User: The target is a DUF4367 domain-containing protein from Eubacterium cellulosolvens, possibly just one domain of it: MKKKHFKTAVCAALIGSMLLASGCGDTKAVEASEFKTAMKKLGLEINDQSAEYKDQGADAVIVGYVKDEYQMELYHFKEKEQADQTYTKLTDQLIEGYEGTDGYSIEKKQANNKNTAVVTGDGNYFEAVLIDTTLVYGVTSNGSEHKDEIKKAFDEIGY

The starting nanobody is: QVQLVETGGGLVQPGGSLRLSCTASGFTLSDYHTTWYRQAPGKQRELVAVIRSASNITNYTDSVRGRFTISRDNTKNMVYLQMNSLKPEDTAVYYCNVLLDDSWGQGTQVTVSS

Structure prediction before any mutation:
């Protein structure tokens, strides 16, 4: 009997102790170069701010944007603890800033090594994804008319 | 050493206006998300407005939306907060800061009182 066709897809590696120790279903964080390439492919302008953040705990900061419309940001942190703290600070600020506004909603999700927060409010859309030490963040200008562009950007980097 | 200096505070009556300025030395503000915060006596510091580094996207808290405008002048390396229709509850010390920076300036006092 070969039951592997459906549940073996679960973690194909249920038998491999290394994969069980690593957390089955972990998502690989996008590299800064892959992010930059993906944003360029989608037509976003690139601003590499890594040098400006060198002394602030992030060794890569890449911004892809369409002026006045929407922006995708990548931060790679040297330390997991700082990545976690920055993600929490960002999401707490979004909640505090938009709770009670028209269209306010928040969705937080954790799956294995991936944390996702989506916050909407007052016609804005924010999506943050933390995988290990890499934070990717998308934000729209006024209105959610660029929400689909943010989602496409996350799809392009395999998120 | 990065330094952020806030200016432009003062005493105004309800309904009045003020324009705050944030000036940086030692770095270029347009390379950073710049945030205005405020802290009233006995309260925690709260976010007011953000201007994004590349796109110039702006975001506001609900309590100031429609009354306050954040803007940037890259030729002067300054970020502004235009505050209109001021209310007594806007009384606070206002600070500007950039993402990932734990350092805070002296701030600038805004007092809205009749």
């Amino acid at each position: 009997m070969k039951k592997k066709h459906f549940k073996t897809a679960v973690c194909a590696a249920l038998i491999g102790s290394m994969l069980l120790a690593s957390g089955c279903g972990d998502t690989k964080a996008v590299e800064a170069s892959e992010f930059k390439t993906a944003m360029k492919k989608l037509g976003l302008e690139i601003n590499d701010q890594s040098a400006e953040y060198k002394d602030q705990g992030a060794d890569a900061v890449i911004v892809g944007y369409v002026k006045d419309e929407y922006q995708m940001e990548l931060y790679h942190f040297k330390e997991k603890e700082q990545a976690d703290q920055t993600y929490t600070k960002l999401t707490d600020q979004l909640i505090e800033g938009y709770e009670g506004t028209d269209g306010y909603s928040i969705e937080k999700k954790q799956a294995n090594n991936k944390n996702t927060a989506v916050v909407t409010g007052d016609g804005n859309y924010f999506e943050a994804v933390l995988i290990d030490t890499t934070l990717v963040y998308g934000v729209t200008s006024n209105g959610s008319e660029h929400k689909d562009e943010i989602k496409k950007a996350f799809d392009e980097i395999g998120y | 050493q990065v330094q952020l200096v806030e200016t432009g505070g003062g005493l105004v009556q309800p309904g009045g206006s003020l324009r705050l300025s944030c000036t940086a030395s030692g770095f270029t503000l347009s390379d950073y998300h710049t945030t205005w915060y405020r802290q009233a006596p006995g309260k925690q510091r709260e976010l007011v407005a953000v201007i994004r580094s590349a796109s110039n996207i702006t975001n506001y808290t609900d309590s100031v939306r429609g009354r306050f405008t954040i803007s940037r002048d890259n030729t002067k390396n300054m970020v502004y907060l235009q505050m209109n229709s001021l209310k007594p509850e806007d009384t606070a010390v206002y600070y500007c800061n950039v993402l990932l920076d734990d350092s805070w300036g002296q701030g600038t006092q805004v007092t809205v009182s009749s």

Where does it sit?

Reply: With each chain numbered sequentially, not by an antibody scheme, the binder's CDR2 lies across target strands carrying Tyr65, Gln71 and Tyr137. CDR1 meets target Gln49 and Glu52, CDR3 reaches target Tyr53, Tyr75 and Phe77, and the framework touches the helix around target Gln93. All structures and binding effects here are computed, and only experiments could confirm them.

User: In CDR2, Ser55 packs on target Tyr65 and hydrogen-bonds to Asp68 and Gln71, while its neighbor Asn56 only grazes the target. What does S55F/N56D do?

Reply: It ranks far lower than the starting design, and no reliable pose emerges. Phenylalanine may be too bulky for the serine's niche, or aspartate may be repelled by target Asp68.

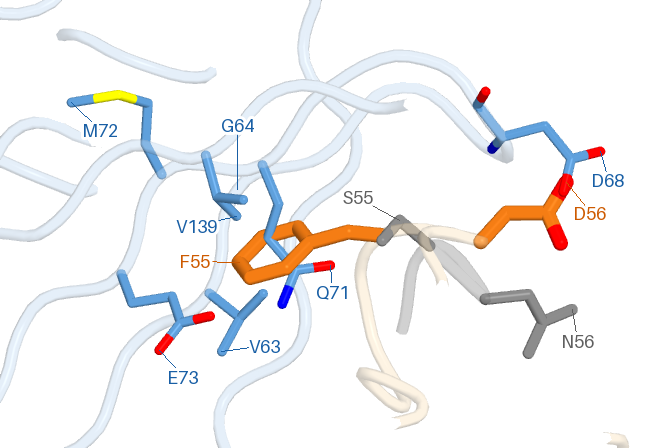
S55F/N56D laid onto the earlier pose near target Asp68 and Gln71, with old side chains gray, new ones orange and target residues blue. The close-ups each come from a single predicted structure, whose polar contacts are dashed; only those that persist from model to model count as bonds in the text.

User: What about A54Y/D101L? Binder Ala54 rests on target Tyr65, and Asp101 in CDR3 has no consistent partner.

Reply: The ranking is about the same, so the starting design stays. Tyr54 spreads over target Asn47, Val63 and Tyr65 and hydrogen-bonds to Gln49, while Leu101 touches target Gln56. Losses elsewhere, including binder Ser53's bond to Gln49, may offset these gains.

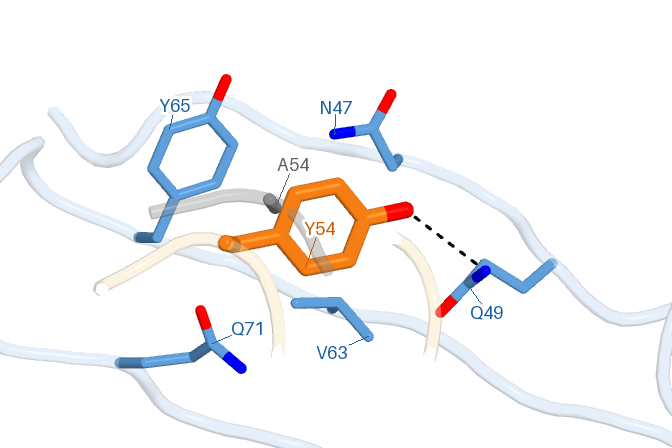
A54Y beside target Asn47, Gln49, Val63 and Tyr65.

User: In the starting design, Ser53 hydrogen-bonds to target Gln49. How does S53I fare?

Reply: It is predicted to improve binding and becomes the current lead. Ile53 packs against target Gln49 and Val63, and its backbone bonds to Gln71. Binder Arg52 also trades a hydrogen bond with target Tyr137 for a salt bridge with Glu73. Covering the nonpolar valine is probably worth more than the serine's bond.

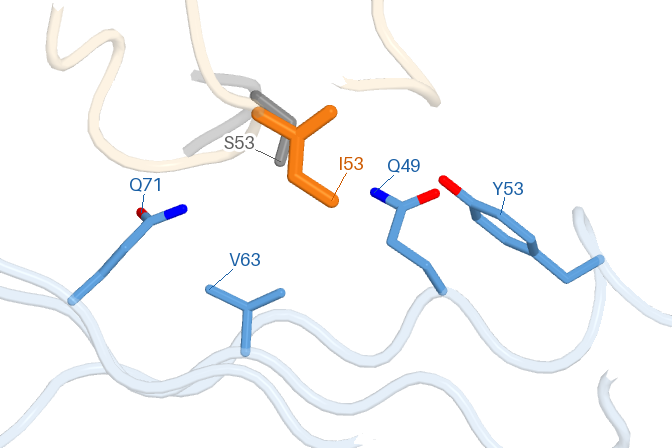
S53I among target Gln49, Tyr53, Val63 and Gln71.

User: With Ile53 placed that way and binder Leu99 lying on target Tyr75, what happens with I53P/L99V?

Reply: The variant ranks much lower, with no dependable pose. Proline restricts the loop and cannot donate a backbone hydrogen bond, which could cost the link to target Gln71. The shorter valine may also contribute.

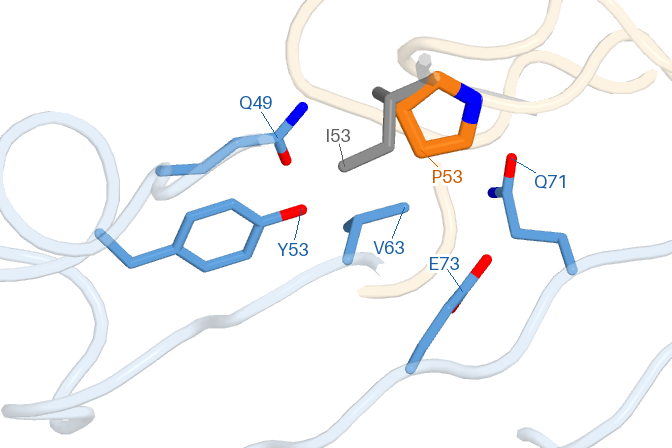
I53P near target Val63, Gln71 and Glu73.

User: Besides its salt bridge, binder Arg52 packs on target Tyr137 and Val139. And R52Y?

Reply: Predicted binding is essentially unchanged, and the lead keeps arginine. Tyr52 retains only the Val139 contact, while binder His33 switches a hydrogen bond from target Tyr75 to Tyr137. The salt bridge seems dispensable here.

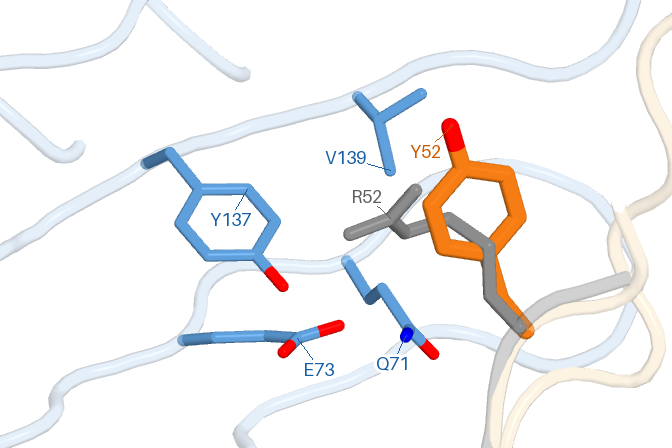
R52Y near target Glu73, Tyr137 and Val139.

User: R52L/N59D changes that arginine along with binder Asn59, which touches target Phe126 and hydrogen-bonds to Asn142 and the Thr140 backbone. What follows?

Reply: The pair is predicted to impair binding severely. Leu52 packs on target Gln71 and Val139, and Asp59 swaps the asparagine's contacts for a bond to target Tyr98. Since R52Y tolerates losing the salt bridge, suspicion falls on aspartate, which lacks the amide's hydrogen-bond donor, though neither substitution is isolated.

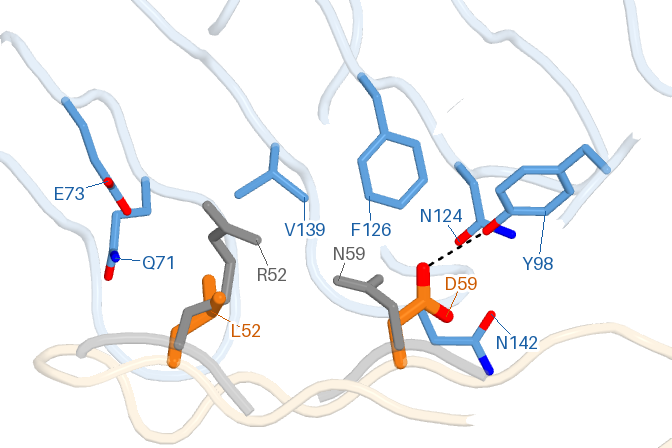
R52L/N59D near target Glu73, Tyr98, Phe126, Val139 and Asn142.

User: In the current lead, Ala54 touches target Asn47, Val63 and Tyr65, and Leu100 touches target Tyr53, Gln56, Phe77 and Thr86. How does A54V/L100F compare?

Reply: It ranks higher, and both substitutions carry forward. Val54 adds target Gln49 to its contacts, and Phe100 adds target Tyr75. Fuller packing at either site could explain the gain, which comes despite the loss of Arg52's salt bridge.

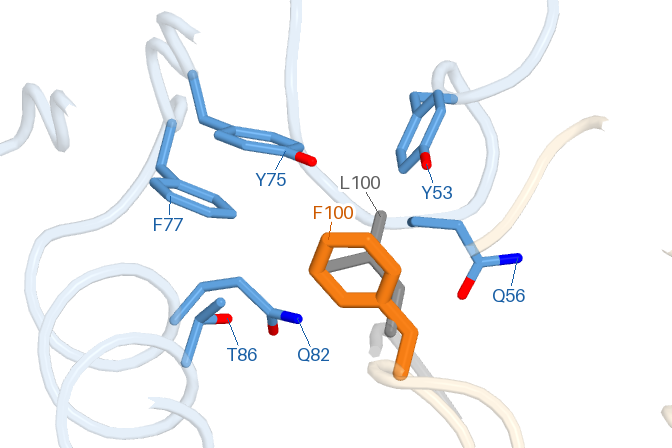
L100F among target Tyr53, Tyr75, Phe77 and Thr86.

User: Val54 now nestles among target Asn47, Gln49, Val63 and Tyr65. What does V54Y do?

Reply: This variant ranks lower. Tyr54 hydrogen-bonds to Asn47 and still touches Val63, but leaves Gln49 and Tyr65. The ring can be accommodated, as A54Y/D101L suggests, yet compact valine apparently fits better.

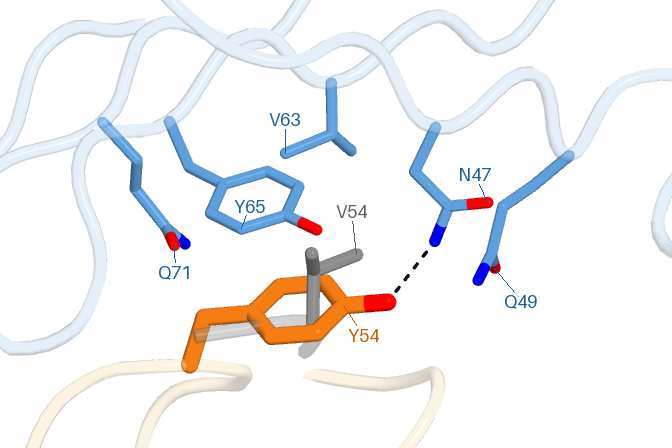
V54Y near target Asn47, Gln49, Val63 and Tyr65.

User: Binder Ser55 bonds to target Gln71 through both side chain and backbone, and Asp101's backbone now bonds to target Lys89. What about S55T/D101G?

Reply: Predicted binding is greatly impaired. Thr55 loses the backbone bond to Gln71. Gly101 keeps its bond to Lys89, but binder Asn97 loses its own. Threonine's branch may crowd CDR2, or glycine may loosen CDR3 and remove a helpful charge near the lysine.

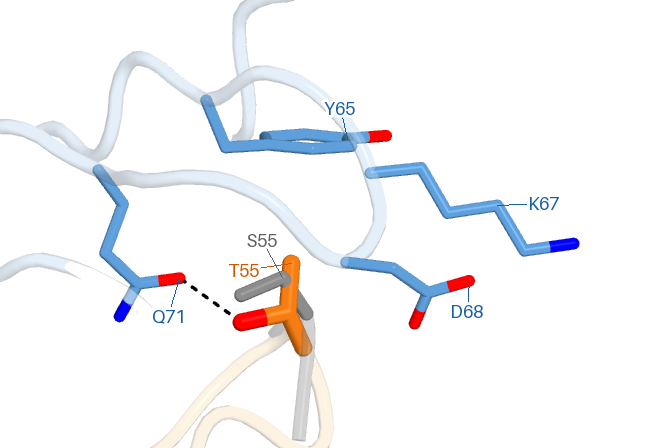
S55T beside target Tyr65, Asp68 and Gln71.

User: Binder Leu99 now lies against target Thr86, Lys89 and Leu90, with a backbone bond to Lys89. How does L99T do?

Reply: It ranks below the current lead. Thr99 gives up those contacts and merely brushes target Tyr53. A short, polar side chain probably cannot cover this helix face as leucine does.

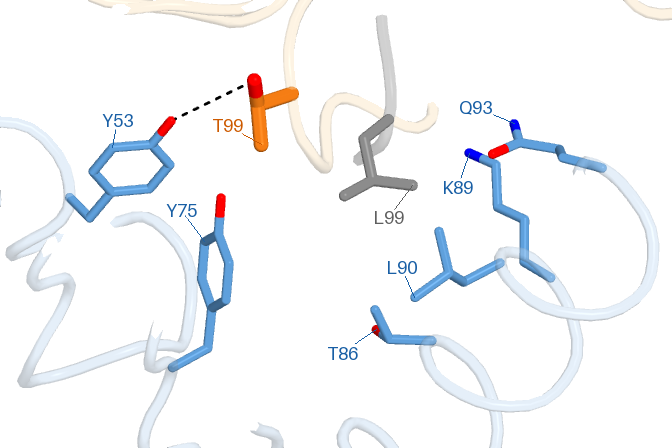
L99T near target Thr86, Lys89 and Leu90.

User: In CDR1, His33 hydrogen-bonds to target Glu73 and Tyr75. What is the effect of H33D?

Reply: It is predicted to improve binding, making this the current lead. Asp33 has no stable target contact, but binder Arg52 regains its salt bridge with Glu73, and binder Thr58 pairs backbones with target Asn142. The benefit looks indirect: removing histidine may give the arginine room to settle.

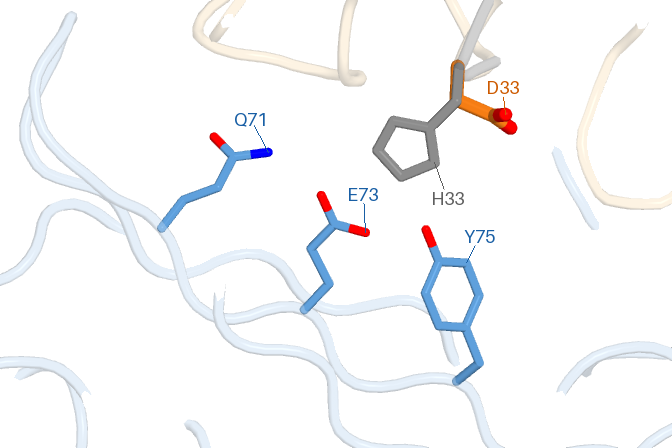
H33D near target Gln71, Glu73 and Tyr75.

User: Binder Asp31 makes backbone bonds to target Gln49 and Tyr53 but sits near the like-charged Glu52. D31N/V54G replaces it and strips away Val54's packing side chain. How does that rank?

Reply: About level, so neither substitution is kept. Asn31 hydrogen-bonds to Glu52, Gly54 scarcely reaches target Asn47, and binder Ile53 gains contacts with target Gln49 and Tyr53. Relief from charge repulsion may balance the lost valine packing.

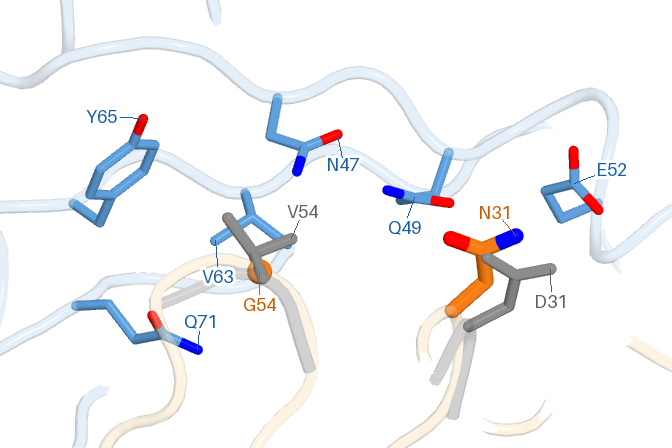
D31N/V54G near target Asn47, Gln49, Glu52 and Val63.

User: Binder Ile57 packs on target Tyr70, Gln71 and Ser141, and Asn59 still meets target Phe126 and Thr140. What comes of I57N/N59Y?

Reply: It falls far down the ranking and cannot be placed with confidence. Losing isoleucine's nonpolar surface or forcing a ring into the asparagine's place could each disrupt this end of CDR2.

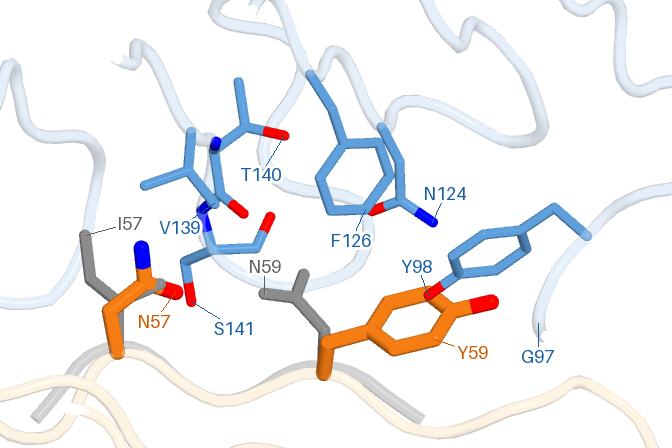
I57N/N59Y laid onto the earlier pose near target Phe126, Thr140 and Ser141.

User: In the current lead, Ile53 packs only on target Val63, and Phe100 on target Tyr53 and Gln56. What about I53L/F100L?

Reply: The pair ranks higher and takes over as lead. Leu53 keeps the backbone bond to target Gln71 and touches Tyr53 and Glu73 as well as Val63. Leu100 adds target Tyr75 and Phe77. Leucine's shape may suit either site, though the credit cannot be divided. Evidently position 100 does not need a ring.

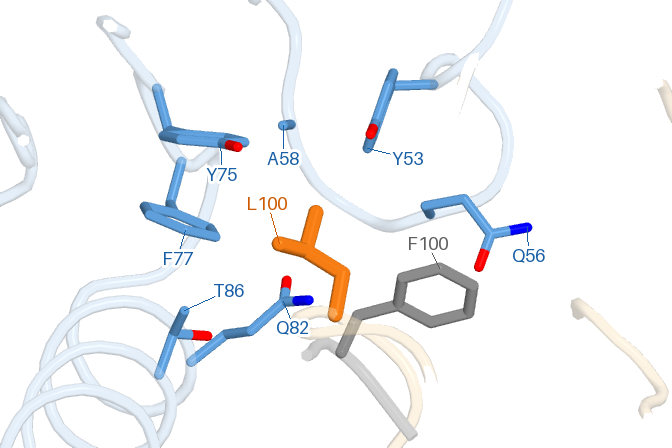
F100L among target Tyr53, Gln56, Tyr75 and Phe77.

User: Binder Asp101 still touches the target only through its backbone bond to Lys89. How does D101W fare?

Reply: It is predicted to impair binding sharply. Trp101 barely reaches target Gln56, and both its bond to Lys89 and binder Asn97's disappear. Framework contacts with target Gln93 and Gly97 go too. Leucine is tolerated here in an earlier pair, so tryptophan's bulk may be displacing the binder from the helix.

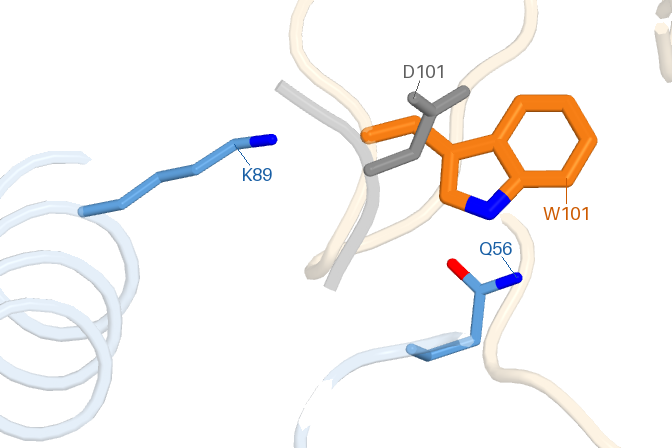
D101W near target Gln56 and Lys89.

User: And T58I, where the binder's threonine pairs backbones with target Asn142?

Reply: It makes no real difference to the ranking and is not retained. Ile58 preserves the pairing, and binder Ile57 picks up target Glu69 and Thr140. A backbone contact plausibly depends little on which of these side chains is attached.

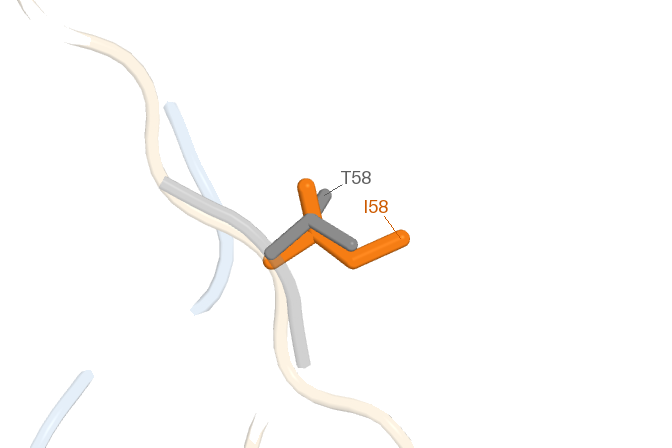
T58I, with no target residue close enough to be drawn.

User: Binder Val54 still packs among target Asn47, Gln49, Val63 and Tyr65, and Ser55 touches Tyr65 and bonds to Gln71. What does V54Q/S55Y do?

Reply: The variant ranks far lower and yields no trustworthy pose. Every variant that enlarges Ser55 does badly, suggesting limited room, although each carries another substitution. Here the polar glutamine could share the blame.

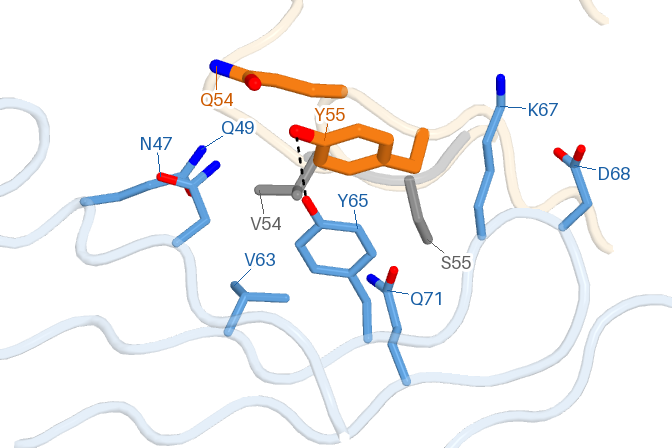
V54Q/S55Y near target Val63, Tyr65, Asp68 and Gln71.

User: Which design comes out best overall?

Reply: The lead from I53L/F100L ranks far above the start and has a confidently predicted interface. Its net substitutions are H33D/S53L/A54V, since position 100 returns to leucine.

Its sequence is: QVQLVETGGGLVQPGGSLRLSCTASGFTLSDYDTTWYRQAPGKQRELVAVIRLVSNITNYTDSVRGRFTISRDNTKNMVYLQMNSLKPEDTAVYYCNVLLDDSWGQGTQVTVSS

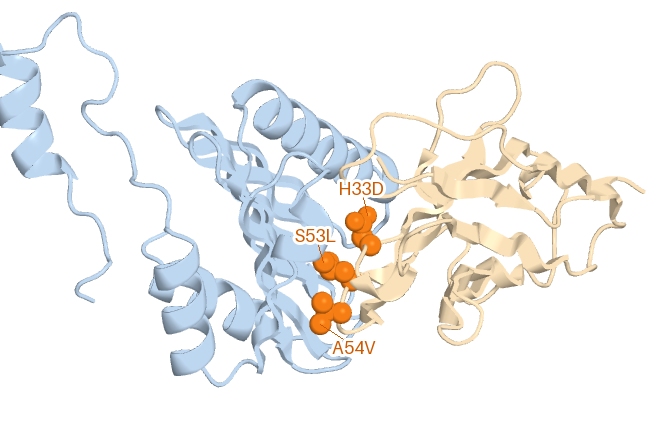
The whole final complex, with the target pale blue, the binder pale orange and side chains that differ from the start as orange spheres.

User: What does this target want from a binder?

Reply: The predictions favor aliphatic packing framed by hydrogen bonds. In CDR2, that means leucine or isoleucine at binder position 53 over target Val63, with a backbone free to bond to Gln71, and compact valine at 54 against target Tyr65. They also support keeping the small Ser55, the nonpolar Ile57 and the amide of Asn59, although that evidence comes from paired substitutions. Binder Arg52 pairs with target Glu73 but can give way to tyrosine, and aspartate is preferred to histidine at nearby position 33.

In CDR3, they favor Leu99 against the target helix at Thr86, Lys89 and Leu90, and a hydrophobic residue at 100 among target Tyr53, Tyr75 and Phe77. Keeping binder Asp101 goes with an intact set of hydrogen bonds to target Lys89.

The clearest things to avoid are tryptophan at binder position 101, threonine at 99 and tyrosine in place of Val54. Proline at 53, larger residues at 55, asparagine at 57, aspartate or tyrosine at 59 and glycine at 101 are also suspect, appearing only in pairs predicted to impair binding severely.